The target is the IIA subunit of a lactose/cellobiose transporter from Gammaproteobacteria, part of the phosphotransferase system for sugar uptake.

Target sequence: MDNSEMEGLLIELITNAGEARSCAMQALYTARENKWQEVDECLRQAKQAVREAHKIQTRLIGMDEGEGKVKVTLITVHAQDHLMNALLCLDLAEEIIVLRKEIAVSQ

Starting nanobody (VHH): QVQLVESGGGLVQAGGSLRLSCAASGFTGPILAMHWYRQAPGKEREWVAAIVVKSGSTHYADSVKGRFTISRDNAKNTVYLQMNSLKPEDTAVYYCNVAEEKGPGGYRRYWGQGTQVTVSA

The two are predicted to dock like this:
């Protein structure tokens, strides 16, 4: 089966996950400078990118219909790795930012 | 500053054709892919087509496959969407999107303002 649509959606998943990761890392870099309003905007953008990636993942699951109709290839595993890594990166970035805020206040 | 400018929209009768263009500028890093999306009134924005810059490979939503062709002008960072055999259900605002590489596993996505396509019965 030529699944041009699935391959296009996997590219979208990878790039939205990558945007979430990039925004989470930018939030961390910005937090070093105590620019808290800019940090909040970076985190908002990261969360938006995660929501878009989840919509794509939901569509891919729907195409599979729970019956394995979507062939699992290295690119599908790669796309899921990007999403999981971006989610973990965002979670950790938020915890580190909380810590930085507490340090800035106590000084 | 990154800019994406779409053009080529308009009103056309069913069965007709239109060619959309998106001029992209201001990127500082490599571009992975360029895309077309569309959004009809009252519906969520949906992906239509993609072109991967390095390989030239193209990908299409099932609803447009065989009727639409995405292409790119390497020299001008311009992406095109040739739309043939247009149907009233193709009526939407069409958006250009570009994914720029931002280090390992990182990307930044940019959107144009959109161009209206209206297909009359």
């Amino acid at each position: 089966m030529d699944n041009s649509e699935m391959e296009g959606l996997l590219i979208e998943l990878i790039t939205n996950a990558g945007e979430a990761r990039s925004c989470a890392m930018q939030a961390l870099y910005t937090a070093r400078e105590n620019k808290w309003q800019e940090v909040d905007e970076c985190l908002r953008q990261a969360k938006q990118a995660v929501r878009e990636a989840h919509k794509i993942q939901t569509r891919l699951i729907g195409m599979d219909e729970g019956e394995g109709k979507v062939k699992v290839t290295l690119i599908t595993v790669h796309a899921q790795d990007h999403l999981m890594n971006a989610l973990l990166c965002l979670d950790l970035a938020e915890e580190i930012i909380v810590l930085r805020k507490e340090i800035a206040v106590s000084q | 500053q990154v800019q994406l400018v779409e053009s080529g929209g308009g009103l056309v009768q069913a069965g007709g054709s239109l060619r959309l263009s998106c001029a992209a500028s201001g990127f500082t890093g490599p571009i992975l892919a360029m895309h077309w999306y569309r959004q009809a009134p009252g519906k969520e924005r949906e992906w239509v087509a993609a072109i991967v810059v390095k390989s030239g490979s193209t990908h299409y939503a099932d609803s447009v496959k065989g009727r639409f062709t995405i292409s790119r002008d390497n020299a001008k960072n311009t992406v095109y969407l040739q739309m043939n055999s247009l149907k009233p259900e193709d009526t939407a605002v069409y958006y250009c999107n570009v994914a720029e590489e931002k280090g390992p596993g990182g990307y930044r996505r940019y959107w144009g303002q959109g161009t209206q396509v209206t297909v009359s019965a």

The site lay mainly along the target's first helix, from S4 to about M25, with D2 just before it. Residues are numbered sequentially along each chain, not by an antibody scheme. Every structure and binding outcome described here was computed, and none was measured.

At the start, the binder's framework and CDR2 covered the acidic beginning of the helix. Binder W47 lay against target E5, G8 and E12, binder H35 and Y37 hydrogen-bonded to E12, and binder K65 formed a salt bridge with target D2. CDR3 covered the stretch from I14 to S22. Each candidate was compared with the parent sequence, meaning the best design up to that point. All substitutions were in the binder.

## A33→V/P104→K

In CDR1, A33 only grazed target I11, while the backbone of P104 in CDR3 hydrogen-bonded to target R21. In the A33→V/P104→K variant, the predicted interaction with the target was strengthened, and this candidate became the parent sequence.

V33 packed against I11 and K104 kept the backbone bond, though binder H35 no longer rested on target E12. Valine's extra methyl groups plausibly suited the hydrophobic isoleucine, but the two substitutions were not tested separately.

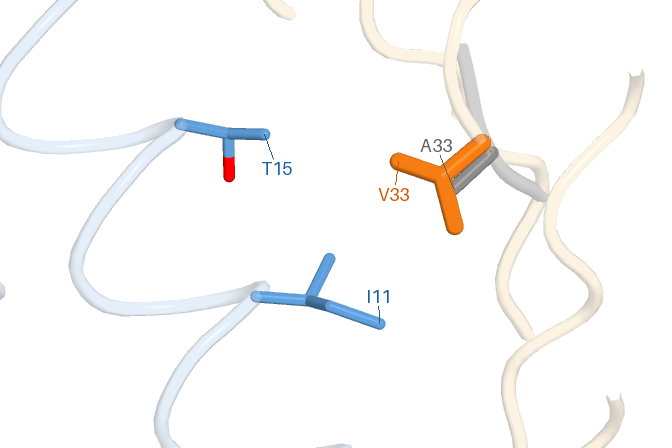
A33→V beside target I11 and T15, with the old side chain in gray, the new one in orange and target residues in blue. These views use one predicted model apiece and draw its polar contacts as dashes; some don't hold up in repeat predictions, and the text doesn't count them.

## G106→P

G106 in CDR3 made only faint contact with target G18, R21 and S22. The modelled interface after G106→P was far less stable, and the substitution was dropped.

The binder could not be placed on the target with confidence. Proline restricts the backbone and lacks an amide hydrogen, so it may have distorted the loop next to binder Y107.

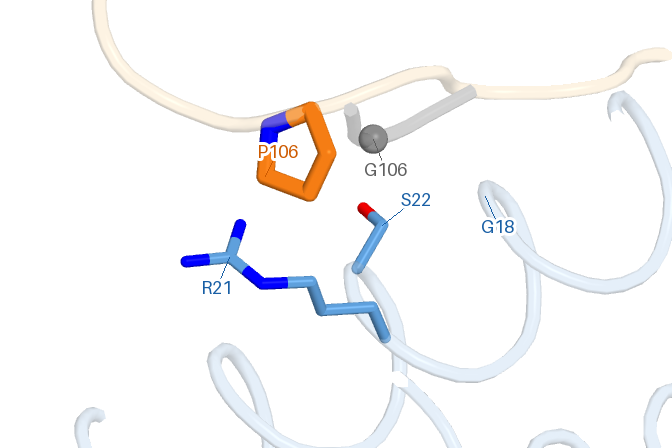
G106→P with target G18, R21 and S22.

## R109→Q

In the parent sequence, R109 of CDR3 lay across target T15, N16 and E19, hydrogen-bonding to N16 and, through its backbone, to E19. With R109→Q, the binder's predicted grip stayed about as it was, and arginine was retained.

Q109 hydrogen-bonded to N16 and E19 and packed against E19. Binder R108 gained a salt bridge to E19 and contact with target S22, and binder H59 a hydrogen bond to target E7. A long, neutral hydrogen-bond donor apparently sufficed, perhaps helped by these neighbouring gains.

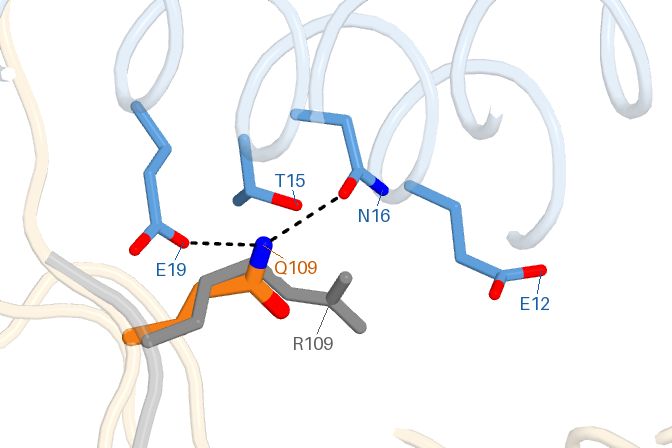
R109→Q with target E12, T15, N16 and E19.

## G103→D/G105→P

Both CDR3 glycines brushed target R21, and G105 also came near G18 and H82. The G103→D/G105→P variant was predicted to interact more weakly and was not carried forward.

P105 packed against R21 and H82, while D103 formed no salt bridge with R21. The backbone hydrogen bonds from binder K104 to R21 and from binder Y107 to target E19 disappeared. Replacing two flexible glycines may have pulled the loop out of position.

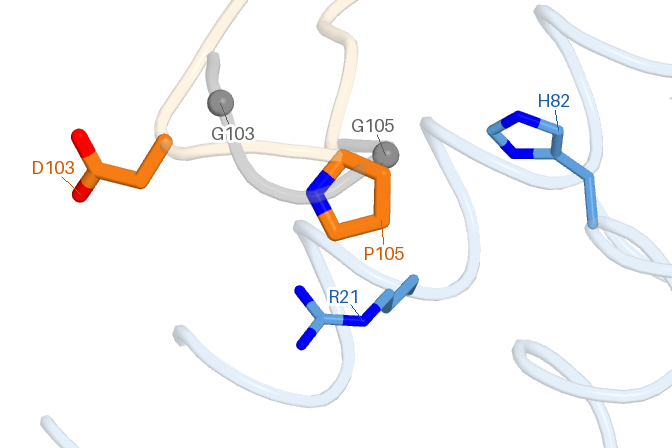
G103→D/G105→P with target R21 and H82.

## R108→N

R108 in CDR3 had only glancing contact with target E19, S22, C23 and Q45. After R108→N, the computed interface was about as stable as before, and the parent sequence stood.

N108 merely grazed S22, and binder R109 lost its backbone bond to E19. The arginine at 108 seemed to contribute little in this parent sequence.

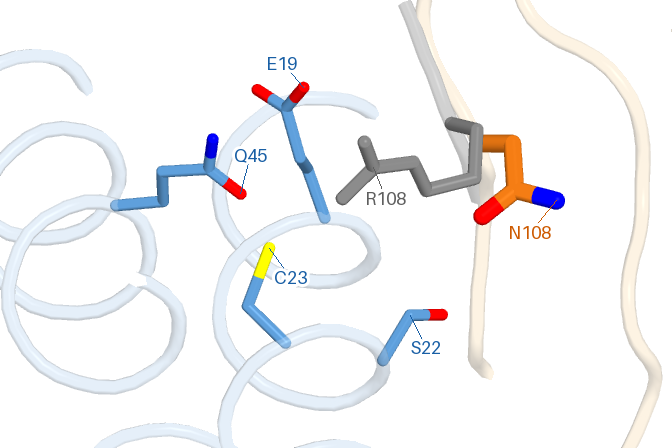
R108→N with target E19, S22, C23 and Q45.

## H35→R/R108→K

H35 in CDR1 now just brushed target I11, and R108 sat loosely near target E19 and S22. Together, H35→R/R108→K greatly loosened the predicted grip, and neither was kept.

R35 hydrogen-bonded to target T15, and K108 had no lasting contact. Binder R109 gained a salt bridge with E19 but lost its backbone bond there and its packing on target N16, while binder W47 came off target E12. Since position 108 had tolerated asparagine, crowding by R35 was the likelier cause, though it was not isolated.

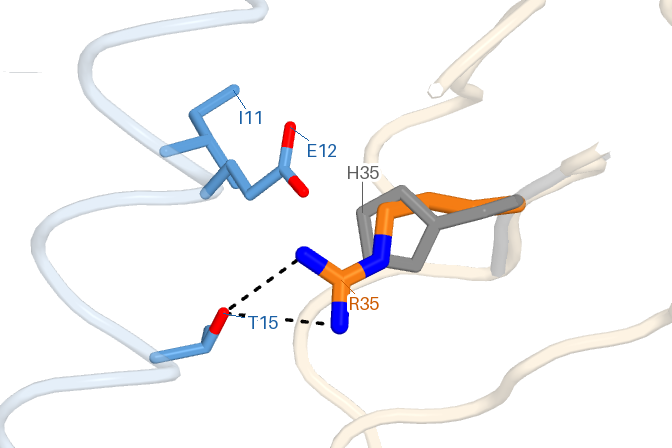
H35→R with target I11, E12 and T15.

## K104→E/Y107→T

K104 held target R21 through its backbone. Y107, in CDR3, covered target I14, T15 and G18 and made backbone hydrogen bonds to G18, E19 and S22. In the K104→E/Y107→T variant, the predicted interaction was greatly weakened, so the parent sequence remained.

E104 kept the backbone bond without adding a salt bridge. T107 hydrogen-bonded to the target backbone at T15 and E19 but packed only on G18, and binder R109 loosened on N16 and E19. The new polar bonds probably could not replace the ring's coverage, although the charge reversal at 104 may also have mattered.

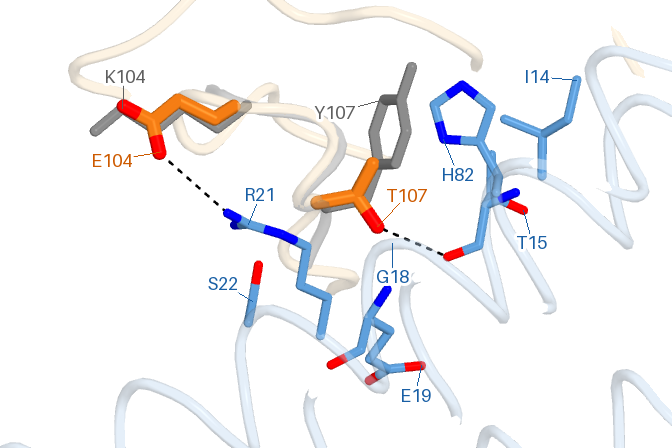
K104→E/Y107→T with target I14, T15, G18, E19, R21, S22 and H82.

## R109→T

R109 spanned target T15, N16 and E19. The interface after R109→T was predicted to be far less stable, and the candidate was set aside.

No reliable binding arrangement emerged. Threonine is short and branches close to the backbone, so it probably lacked the reach that let arginine and glutamine bond to N16.

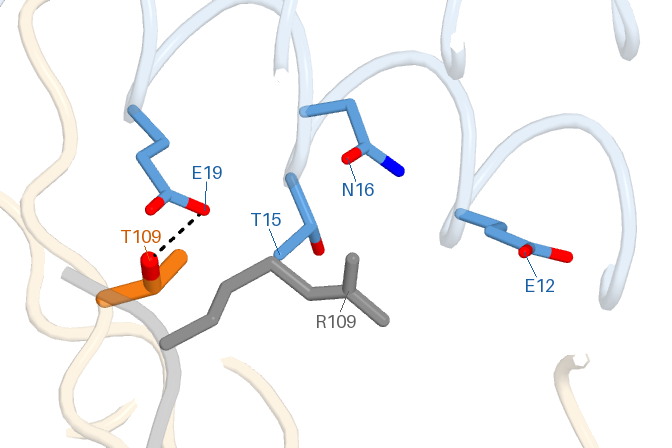
R109→T with target E12, T15, N16 and E19.

## V33→A/K104→G

V33 rested on target I11, and the K104 backbone bonded to target R21. V33→A/K104→G loosened the binder's computed grip and was not adopted.

A33 again scarcely reached I11, whereas G104 preserved the backbone bond. Binder R109 lost its hydrogen bond to target N16, and binder H59 gained one to target E7. The result was consistent with useful packing by valine, but added flexibility at 104 could also have contributed.

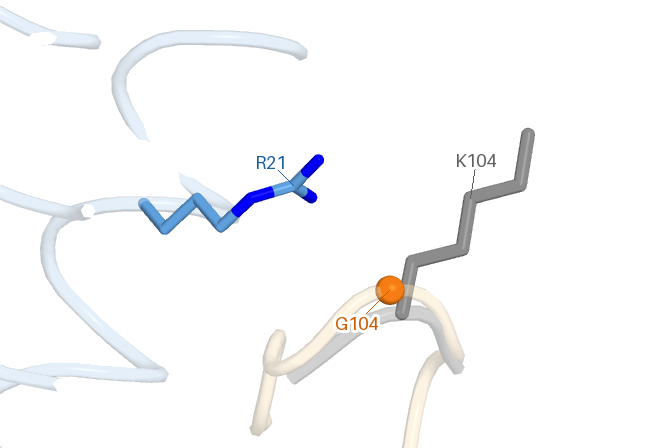
K104→G with target R21.

## Y107→I

Y107 lay over target I14, T15 and G18. In the Y107→I variant, the modelled interaction was weakened, and tyrosine stayed.

I107 kept T15 and G18 but missed I14 and lost the backbone bond to target E19. Binder A99 also came off T15, and binder R109 lost contacts with N16 and E19. Because glycine has no side chain, G18 leaves a flat patch on the helix, which a ring probably covered better than a branched chain.

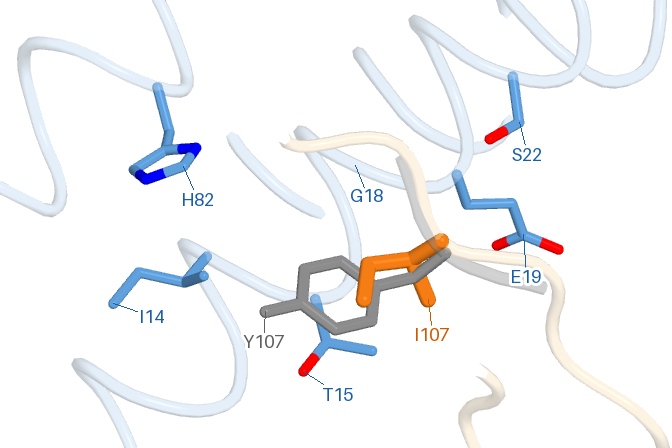
Y107→I with target I14, T15, G18, E19, S22 and H82.

## Y107→L

Leucine was next to replace the tyrosine over target I14, T15 and G18. The predicted interface after Y107→L was far less stable, and the parent sequence was unchanged.

L107 made the same contacts as isoleucine. Packing was lost between binder A99 and T15, binder R109 and target N16, and binder W47 and target E5. Hydrophobicity alone seemed insufficient here, though the contacts did not clearly explain why leucine fared worse than isoleucine.

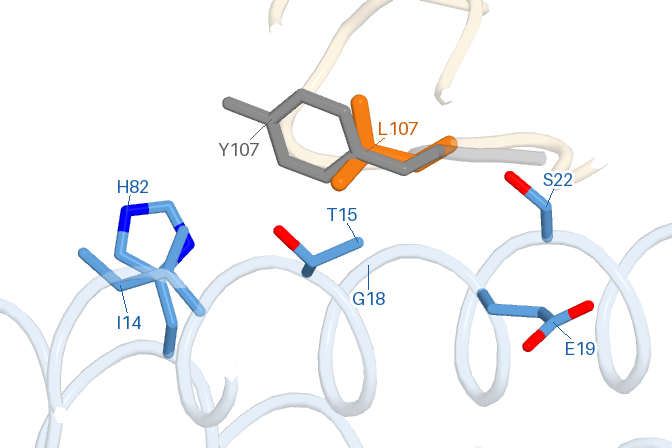
Y107→L with target I14, T15, G18, E19, S22 and H82.

## Y107→K

This candidate exchanged the same ring, on target I14, T15 and G18, for a long, charged chain. Y107→K loosened the expected grip greatly and was discarded.

K107 reached I14 and G18 but not T15. Once more, binder A99 lost T15 and binder R109 lost its packing on target N16, while binder D62 picked up target M1. The recurring losses suggested that tyrosine both covered the patch and helped seat the rest of CDR3.

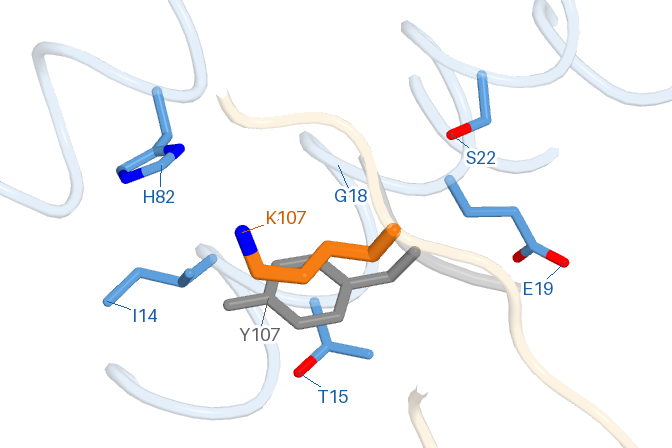
Y107→K with target I14, T15, G18, E19, S22 and H82.

## L32→Y

L32 in CDR1 made only marginal contact with target T15. In the L32→Y variant, the predicted interaction was strengthened, and this became the parent sequence.

Y32 packed against T15, with no contacts lost elsewhere. The longer, flat side chain probably closed a gap beside a threonine already contacted by binder A99, Y107 and R109.

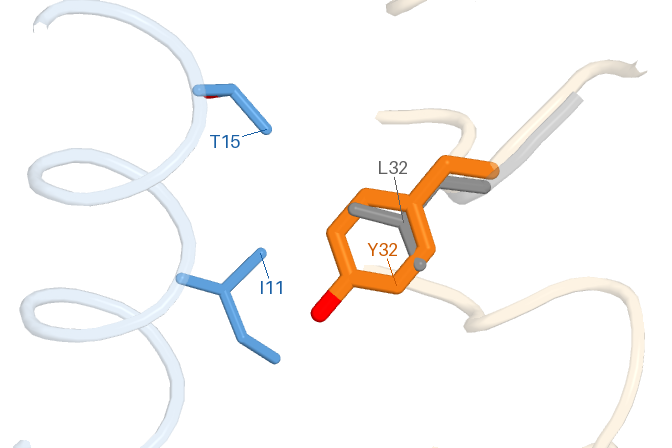
L32→Y with target I11 and T15.

## G103→L/K104→L

G103 grazed target R21, to which the K104 backbone was bonded. After G103→L/K104→L, the modelled interface was less stable, and both were dropped.

L103 found no steady partner and L104 kept only the backbone bond, while binder R109 lost its hydrogen bond to target N16. The leucines added no packing, and losing the glycine may have constrained the loop.

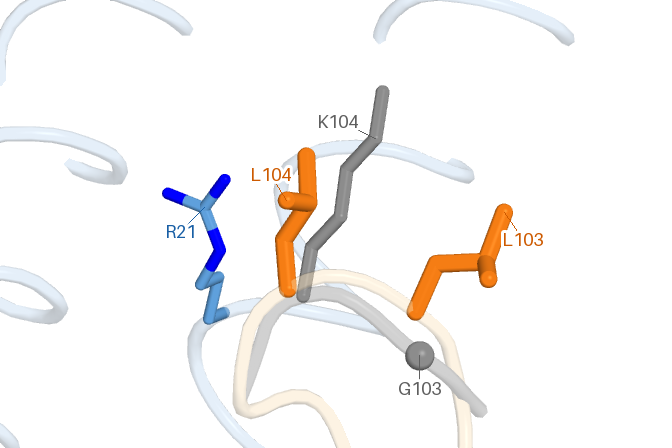
G103→L/K104→L with target R21.

## A99→I/K102→N

In CDR3, A99 packed on target T15 and K102 lightly touched target S22. With A99→I/K102→N, the predicted grip was much looser, so the parent sequence held.

I99 still met T15, and N102 hydrogen-bonded to S22. Binder R109 gained a salt bridge with target E19 but lost its packing on T15 and its bond to N16, and binder Y37 stopped packing on target E12. The bulkier isoleucine may have displaced these neighbours, although it was never tested alone.

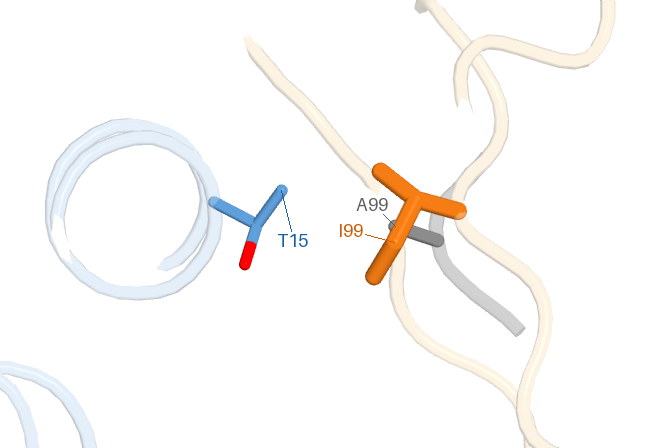
A99→I with target T15.

## H35→M/G106→E

H35 was in faint contact with target I11, E12 and T15, as was G106 with target G18, R21 and S22. In the H35→M/G106→E variant, the computed interaction was strengthened, and both substitutions entered the parent sequence.

E106 packed against R21 and S22, while M35 only skimmed E12 and T15. Binder Y107 gave up its backbone bond to S22. Glutamate plausibly suited the positive charge of R21, though no salt bridge appeared and methionine's share of the gain was unknown.

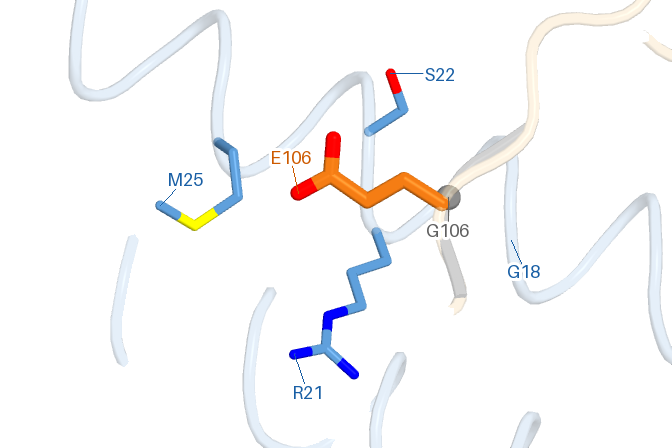
G106→E with target G18, R21, S22 and M25.

## R109→Y

R109 still lay along target T15, N16 and E19, bonding to the last two. The interface after R109→Y was predicted to be far less stable, and arginine was kept.

The prediction gave no dependable placement for the binder. Alongside the glutamine and threonine results, this suggested a need for a slender, flexible chain with a polar tip, which a rigid ring could not supply.

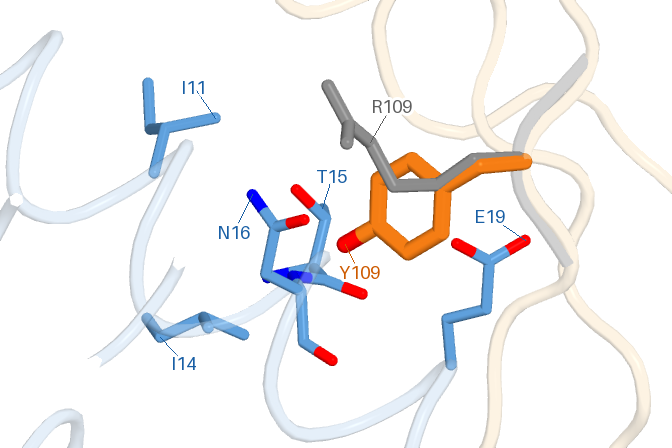
R109→Y, laid onto the parent sequence's pose, with target I11, I14, T15, N16 and E19.

## Y32→K/K104→N

Y32 packed on target T15, and the K104 backbone bonded to target R21. Y32→K/K104→N loosened the modelled grip and was not carried forward.

K32 made no persistent contact, while N104 preserved the backbone bond, as every residue tried there had. Lost packing on T15 was the likelier cause, in keeping with the gain from L32→Y alone.

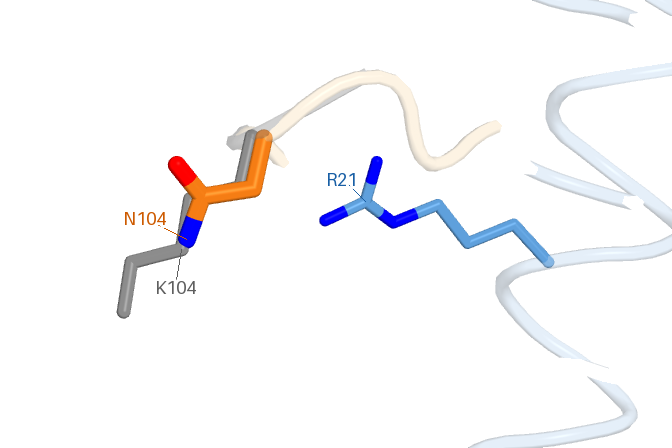
K104→N with target R21.

## What the target wants

The best design was the H35→M/G106→E candidate, which carried L32→Y/A33→V/H35→M/P104→K/G106→E relative to the start. Its predicted binding was far better than the starting nanobody's, and its interface was modelled with confidence.

Final sequence: QVQLVESGGGLVQAGGSLRLSCAASGFTGPIYVMMWYRQAPGKEREWVAAIVVKSGSTHYADSVKGRFTISRDNAKNTVYLQMNSLKPEDTAVYYCNVAEEKGKGEYRRYWGQGTQVTVSA

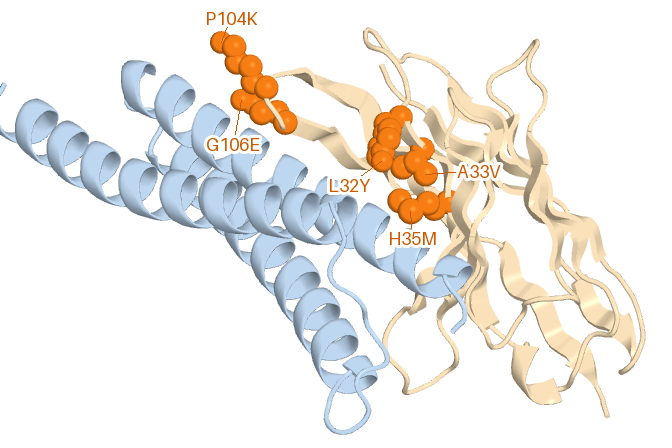
The whole final complex, with the target in pale blue, the binder in pale orange and the side chains that differ from the start as orange spheres.

The predictions favored close packing along target I11, I14, T15 and G18. Binder position 107 did best with tyrosine, and position 109 needed a long, flexible polar side chain, arginine or glutamine, to engage target N16 and E19. Tyrosine at binder 32, against T15, was the only gain traced to a single substitution. Valine at 33 against target I11, glutamate at 106 against target R21 and S22, and methionine at 35 were favored only as members of pairs. Position 104 held R21 through its backbone whatever the side chain, and 108 tolerated asparagine.

Binder Y37, W47, H59, Y60, D62 and K65 covered the target from D2 to E12, and binder E44 formed a salt bridge with target K55 in the final model. None was varied, including D62, which sat close to the like charges of target D2 and E5.

The predictions argued against proline at binder 106, threonine or tyrosine at 109, and aliphatic or charged replacements at 107. Less certainly, because they came in pairs, they disfavored arginine at 35, isoleucine at 99, lysine at 32 and replacing the glycines at 103 and 105. New hydrogen bonds or salt bridges did not rescue candidates that lost packing around target E12, T15 and N16.